Substitutions in an antibody Fv against a bacterial DUF1905 domain-containing protein

Target, DUF1905 domain-containing protein: MKLIEWEVSEDSYQEQIIIPKEIRDLAGEEGISTEVKQKTAVEILNLNTGESYSGRLAITGTNQLYLPVEIQKMLKGSGQIRIRLL

Starting Fv, numbered sequentially along each chain: VH: EVQLQQSGTVLARPGTSVKMSCKASGYTYTYSTIHWVKQRPGQGLEWIGSIYLLNGNTNYKQKFKGKAKLTAVTSASTAYMEVNSLTNEDSAVYYCTRQELVRASWYWGQGTLVTVSA VL: DIQMTQTTSSLSASLGDRVTIGCRASQDIKDYLNWYQQKPDGAVRLLIYYATNLHSGVPSRFSGSGSGTHFSLTISNLEQEDIGTYFCHQSLITLSTFGSGTKLEIK

The two are predicted to dock like this:
């Protein structure tokens, strides 16, 4: 099984997270689309609490993953997350 | 493939400090974390802390707060750990390990042996 | 903190045997469980990631199972090079924890 994931550590999370170019390139090699207006299956893990979110998230024209309000609430205390593309 | 090269063996006196390095070579990503692990002779693995390479954010196990200091030079793909106020309890092999983004691989350095003796 | 428990500290087995090493988490860690082998010279390598996935280059006689709080590493058809100590590792949270290790001897 091939997995694409990266970590983000922020003091204040906003509505969107950049999908790094390196991640977009690796996802493409594994057949996972990160093109704009796609919805991609993800798992987001709060590495401070162990709480997780699974769902399909929109990708915007700025190569960013849109965070639904429930993820934003989960991350309000800031911290470290891991994002896995499925 | 990622390789983690750690600095060499250190012989140190009690009360001094040691700073060791962990350099990633080959294909690397800044969107990951380097973890440091201690192993005393004949014992298991103990997590010390971690550093997020992009911005230098750290996490420490409580017993190592103030004892170990983690830093990184992101452009050189190198992490450092400084252990202060050395005692015999600090004699150990110290490993760094890093998760690679594709395939969830964890790569380990070869370890740095630190020996503290009077 | 998430405690990782390996109740078997050492294990002695014969060449060709099948052995199973257990690991238990003090809380649900989903599939965020790795298995490592530490050779007698100290070298550490990844065997299994996310509980069940065989790492590239690891012989297929190694397999992982479990999720949640109970996990197992199985080594079938033991070979001499399998001597070493096996650790489980939870990666659910950044404050990583390891099992105490299971030392495998071939006899």
């Amino acid at each position: 099984m091939k997995l694409i994931e990266w970590e983000v550590s922020e003091d204040s999370y906003q509505e969107q997270i950049i999908i790094p170019k390196e991640i977009r390139d690796l996802a493409g090699e594994e057949g996972i689309s990160t093109e704009v207006k796609q919805k991609t299956a993800v798992e987001i893990l709060n590495l401070n609490t162990g709480e997780s979110y699974s769902g399909r998230l929109a990708i915007t024209g700025t190569n960013q993953l849109y965070l639904p309000v429930e993820i934003q609430k989960m991350l309000k205390g800031s911290g470290q997350i891991r994002i896995r593309l499925l | 493939e990622v390789q983690l090269q750690q600095s060499g063996t250190v012989l140190a006196r009690p009360g001094t400090s040691v700073k060791m390095s962990c350099k990633a070579s080959g294909y690397t990503y800044t969107y990951s974390t380097i973890h440091w692990v201690k192993q005393r002779p004949g014992q298991g693995l103990e997590w010390i802390g971690s550093i997020y390479l992009l911005n230098g954010n750290t996490n420490y196990k409580q017993k190592f707060k103030g004892k170990a200091k983690l830093t990184a030079v992101t452009s050189a793909s190198t992490a450092y750990m400084e252990v202060n106020s050395l005692t015999n309890e600090d004699s150990a092999v110290y490993y760094c390990t890093r998760q690679e983004l594709v395939r969830a691989s964890w790569y380990w350095g070869q370890g740095t042996l630190v020996t503290v003796s009077a | 903190d998430i405690q990782m428990t390996q109740t078997t500290s050492s294990l002695s087995a014969s060449l060709g045997d099948r052995v199973t090493i257990g690991c238990r988490a003090s809380q649900d860690i989903k599939d965020y469980l790795n298995w490592y082998q530490q050779k007698p010279d100290g070298a550490v390598r990844l065997l299994i990631y996310y509980a069940t996935n065989l790492h590239s280059g690891v012989p297929s006689r190694f397999s992982g199972s479990g999720s949640g709080t109970h996990f197992s590493l199985t080594i079938s058809n033991l070979e001499q090079e399998d001597i070493g100590t096996y650790f489980c590792h939870q990666s659910l949270i950044t404050l990583s924890t390891f099992g105490s290790g299971t030392k495998l001897e071939i006899k």

All structures and binding effects here are model predictions, and experiments might show otherwise.

1. Heavy-chain A104S vs. the starting design: predicted to be equivalent. Ala104 in CDR-H3 only grazed target Leu3 and Glu5. The serine hydroxyl added a hydrogen bond to Glu5, while heavy-chain Tyr29 lost contact with target Leu26. Ala104 was kept.

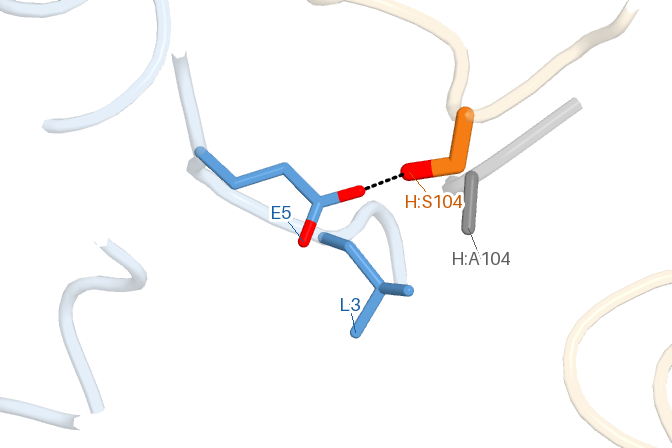
Heavy-chain A104S beside target Leu3 and Glu5, with the old side chain gray, the new one orange and target residues blue. Here and below, any dashes link polar atoms that lie close in one sampled model; a bond that most other predictions lack is treated as absent in the text.

2. Introduced into CDR-H3, heavy-chain V102I gave a predicted affinity that was conserved. Val102 lay against target Ile4 and Leu26. The larger isoleucine kept only Leu26, which heavy-chain Tyr29 no longer reached. Either branched hydrophobic residue seemed acceptable, and valine stayed.

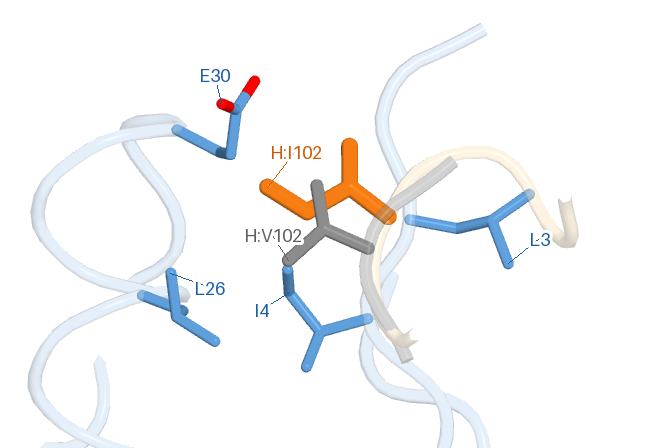
Heavy-chain V102I with target Leu3, Ile4, Leu26 and Glu30.

3. The modelled effect of heavy-chain Y52N on binding was negative. Tyr52 in CDR-H2 covered target strand residues Glu7, Val8 and Ser9 and hydrogen-bonded to the Glu7 backbone. Asparagine bonded to Glu7 but gave up that coverage, suggesting that a small polar side chain left the strand too exposed. Heavy-chain Tyr31 and Thr33 also lost hydrogen bonds to the target. Tyrosine was retained.

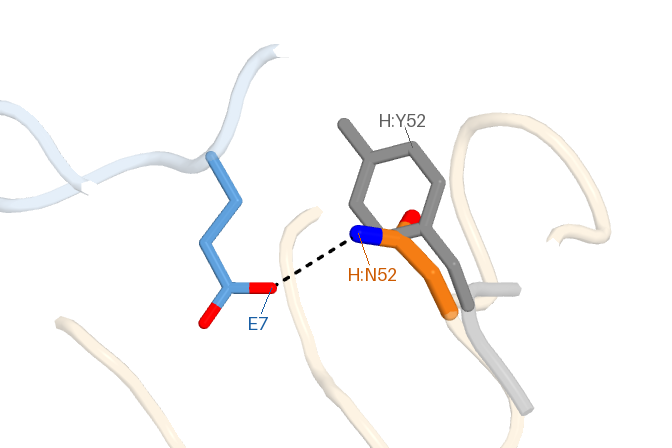
Heavy-chain Y52N near target Glu7, with the old binder laid onto the new pose.

4. With heavy-chain L101K, predicted binding worsened. Leu101 in CDR-H3 made a backbone-to-backbone hydrogen bond with target Glu5 and nestled against Glu5, Trp6 and Ile23. Lysine formed a salt bridge with Glu7 but lost the backbone bond, left Trp6 and Ile23, and brought its charge near target Arg82. The salt bridge apparently could not repay those costs, and leucine stayed.

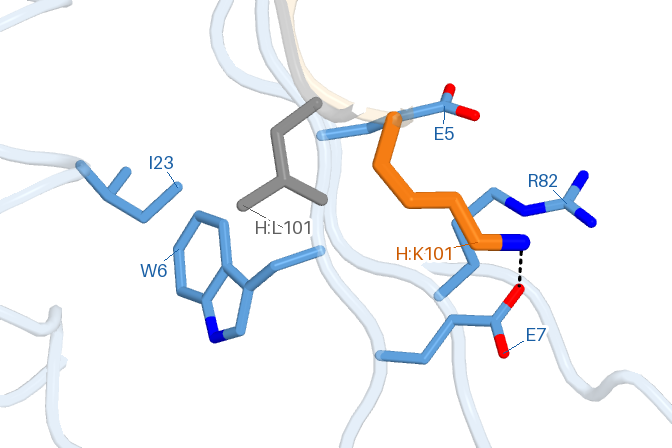
Heavy-chain L101K among target Glu5, Trp6, Glu7, Ile23 and Arg82.

5. Against the working design, heavy-chain R103K was predicted to leave binding unchanged. Arg103 in CDR-H3 had a backbone hydrogen bond with target Leu3 and a salt bridge with Glu30. Lysine made neither and merely brushed Leu3, so the contacts did not explain the tie. Arginine was kept.

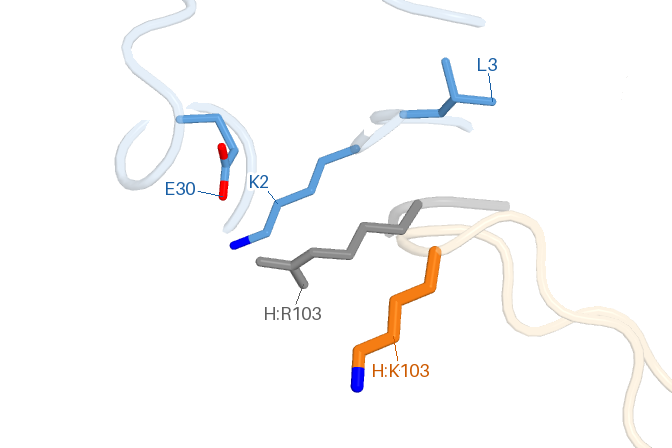
Heavy-chain R103K with target Lys2, Leu3 and Glu30.

6. Heavy-chain Q99M vs. the working design: computed to be equivalent. Gln99 in CDR-H3 hydrogen-bonded to target Glu5 and Arg82, whereas methionine rested against Glu7 and Arg82. Nonpolar contact may have made up for the missing bonds. Glutamine remained.

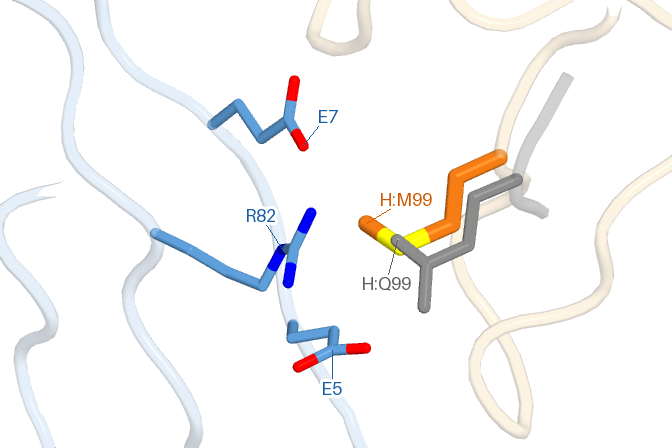
Heavy-chain Q99M beside target Glu5, Glu7 and Arg82.

7. Heavy-chain L101D gave a predicted affinity that was compromised. Aspartate lost leucine's backbone bond with target Glu5 and its contacts with Trp6 and Ile23, and put a negative charge next to Glu5. Hydrogen bonds from heavy-chain Tyr31 and Thr33 also disappeared. Both charges had now fared poorly here, suggesting a need for a nonpolar residue that preserved the backbone pairing. Leucine was again kept.

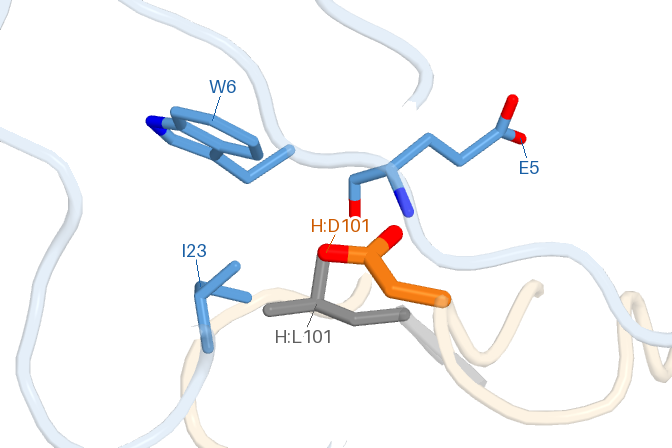
Heavy-chain L101D with target Glu5, Trp6 and Ile23.

8. The predicted effect of light-chain Y50H was neutral. Tyr50 in CDR-L2 lay across target Leu3, Glu5 and Arg84, hydrogen-bonding to the charged pair. Histidine, also a polar ring, kept those bonds and most of the packing. Light-chain Asp31 gained a salt bridge with Arg84, while light-chain Thr94 lost its bond to target Gln80. Tyrosine stayed.

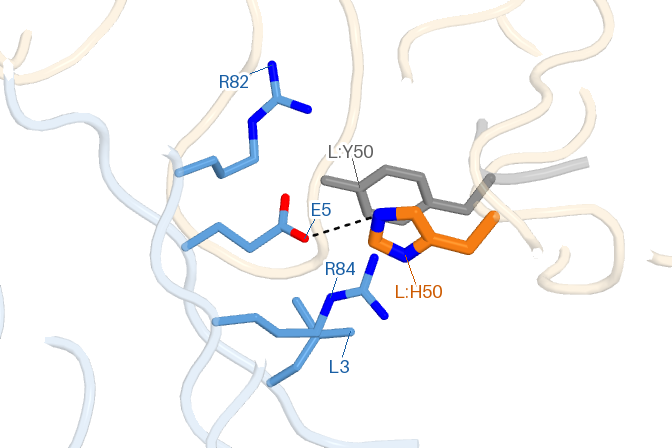
Light-chain Y50H with target Leu3, Glu5, Arg82 and Arg84.

9. With heavy-chain Y52L, modelled binding improved. Leucine gave up tyrosine's hydrogen bond to the target Glu7 backbone but still covered Glu7, Val8 and Ser9, and also reached Gln80. Heavy-chain Tyr31 and Leu54 gained contact with Val8, although heavy-chain Asn55, Asn57 and Asn59 lost hydrogen bonds. Taken with Y52N, this suggested that nonpolar coverage mattered more here than hydrogen bonding. Y52L entered the working design.

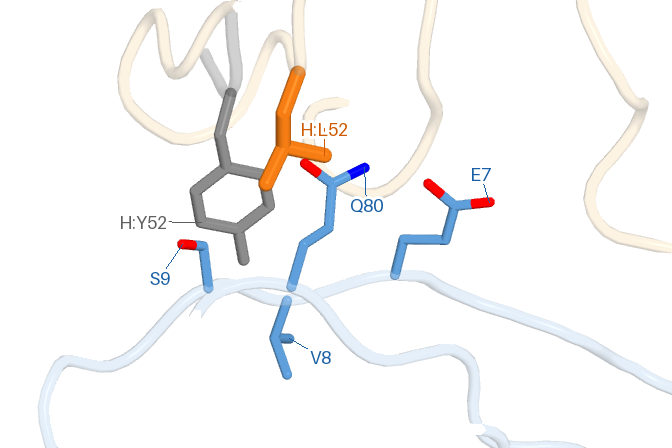
Heavy-chain Y52L against target Glu7, Val8, Ser9 and Gln80.

10. Against the new working design, heavy-chain L101P was predicted to leave binding unchanged. Leu101 now touched target Trp6 and Leu26. Proline lost Trp6 but kept Leu26 and, unlike the charged replacements, the backbone bond with Glu5. In CDR-H1, heavy-chain Thr30 and Tyr31 gained backbone bonds to target Glu22, while Tyr31 lost its hold on Glu7 and Val8. These changes may have cancelled out. The substitution was not adopted.

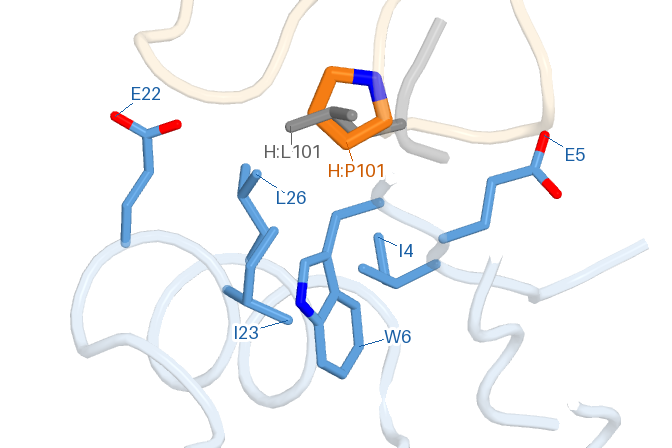
Heavy-chain L101P among target Ile4, Glu5, Trp6, Glu22, Ile23 and Leu26.

11. Light-chain S91H vs. the working design: predicted to be stronger. Ser91 in CDR-L3 bonded to target Arg82 through its backbone. Histidine bonded through its side chain, and light-chain Tyr50 gained a hydrogen bond to the same arginine. Better engagement of Arg82 probably outweighed the loss of light-chain Ile93's contact with target Leu47 and the approach of light-chain Asp31 to the like-charged target Glu43. S91H was carried forward.

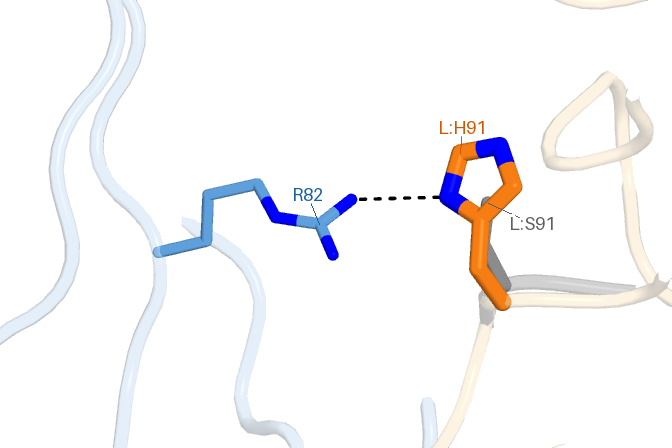
Light-chain S91H beside target Arg82.

12. Introduced into the working design, light-chain Y50E gave a predicted affinity that was severely compromised. Tyr50 had hydrogen-bonded to target Glu5, Arg82 and Arg84. The Fv now adopted a different pose, with glutamate forming salt bridges to target Lys39 and Arg56. Since histidine had been tolerated, losing the ring and adding a negative charge near Glu5 may have disfavored the original pose. Tyrosine was retained.

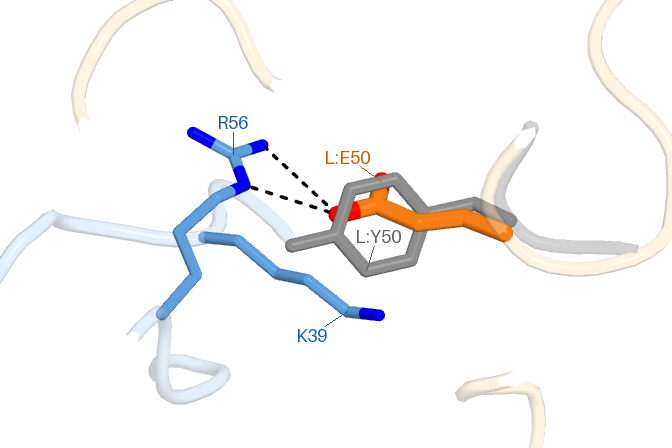
Light-chain Y50E with target Lys39 and Arg56, the old binder laid onto the new pose.

13. The computed effect of light-chain L92F was strongly negative. Leu92 in CDR-L3 sat against target Gly50, and phenylalanine touched both Gly50 and Leu45. Across the interface, heavy-chain Tyr31 lost its backbone bond with target Glu7, and heavy-chain Thr33 its bond to Gln80. The bulkier ring may have shifted the fit, but the contacts did not explain so large a drop. Leucine stayed.

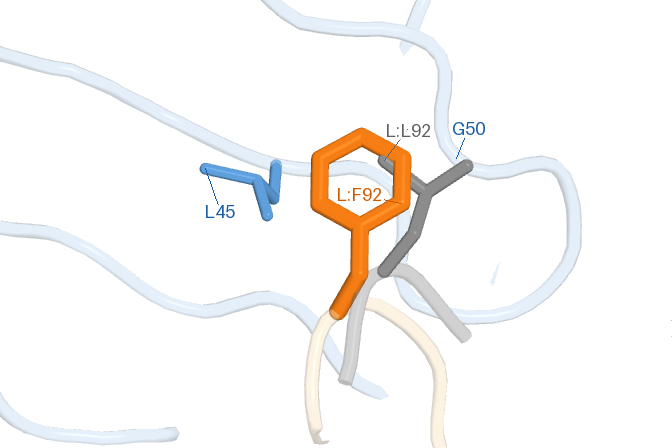
Light-chain L92F beside target Leu45 and Gly50.

14. With heavy-chain L101P, now in the presence of light-chain His91, predicted binding improved. Proline kept the backbone bond with target Glu5 and exchanged leucine's contacts with Trp6 and Leu26 for Ile23 and Leu26. Heavy-chain Thr30 and Tyr31 again bonded to target Glu22, which heavy-chain Tyr29 now also touched. Proline may have stiffened CDR-H3 in a suitable shape. The contacts closely resembled those of variant 10, however, and left the different outcome largely unexplained. L101P joined the working design.

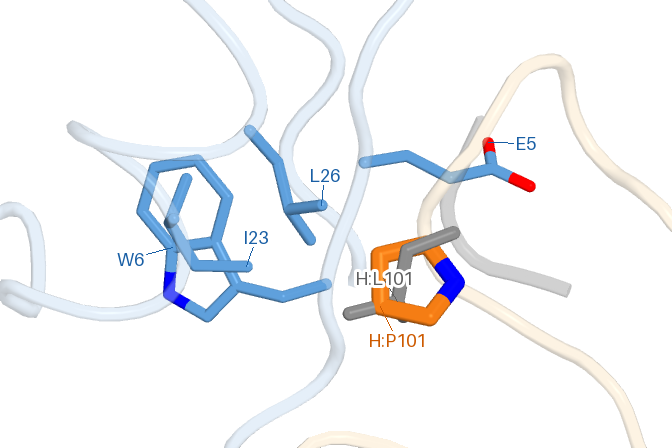
Heavy-chain L101P with target Glu5, Trp6, Ile23 and Leu26.

15. Against the working design, light-chain Y49L was predicted to leave binding unchanged. Framework residue Tyr49 hydrogen-bonded to the backbone of target Met1, and leucine leaned against Met1 instead. The target's N-terminus seemed to accept either kind of contact. Tyrosine was kept.

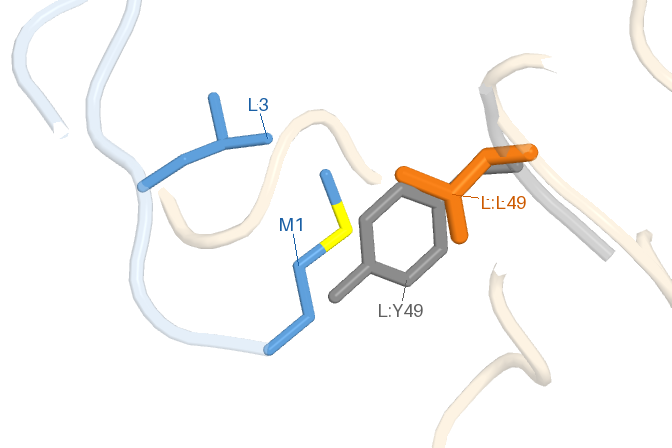
Light-chain Y49L near target Met1 and Leu3.

The best design was variant 14, combining heavy-chain Y52L + L101P with light-chain S91H. It was predicted to bind far better than the starting Fv, with a confidently modelled interface.

Final sequence: VH: EVQLQQSGTVLARPGTSVKMSCKASGYTYTYSTIHWVKQRPGQGLEWIGSILLLNGNTNYKQKFKGKAKLTAVTSASTAYMEVNSLTNEDSAVYYCTRQEPVRASWYWGQGTLVTVSA VL: DIQMTQTTSSLSASLGDRVTIGCRASQDIKDYLNWYQQKPDGAVRLLIYYATNLHSGVPSRFSGSGSGTHFSLTISNLEQEDIGTYFCHQHLITLSTFGSGTKLEIK

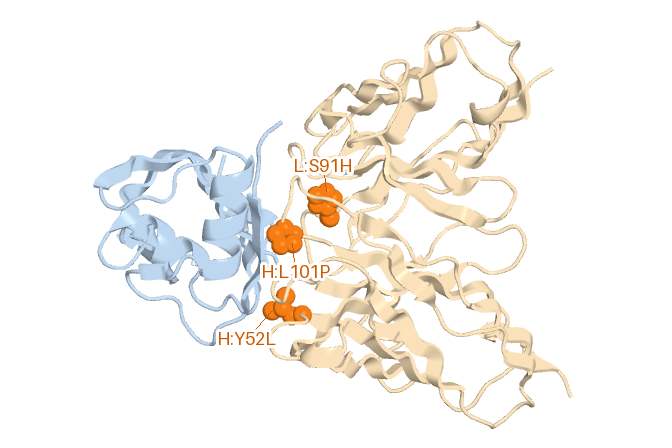
The final complex, with the target pale blue, the binder pale orange and side chains that differ from the start as orange spheres.

On the heavy-chain side, the predictions favored backbone pairing of CDR-H3 with target Leu3 and Glu5, and nonpolar contact with target Ile23 and Leu26. Heavy-chain position 101 suited leucine or, alongside light-chain His91, proline, and position 102 accepted valine or isoleucine. Leucine did best at heavy-chain 52, over target Glu7 and Val8, while CDR-H1 held target Glu22 in the final model.

On the light-chain side, they favored histidine at 91 to engage target Arg82, a hydrogen-bonding ring at 50 facing target Glu5 and Arg84, and leucine at 92 against target Gly50. Heavy-chain 99, 103 and 104 and light-chain 49 tolerated the replacements tried. The choices to avoid, according to the predictions, were either charge at heavy-chain 101, asparagine at heavy-chain 52, and above all glutamate at light-chain 50 or phenylalanine at light-chain 92.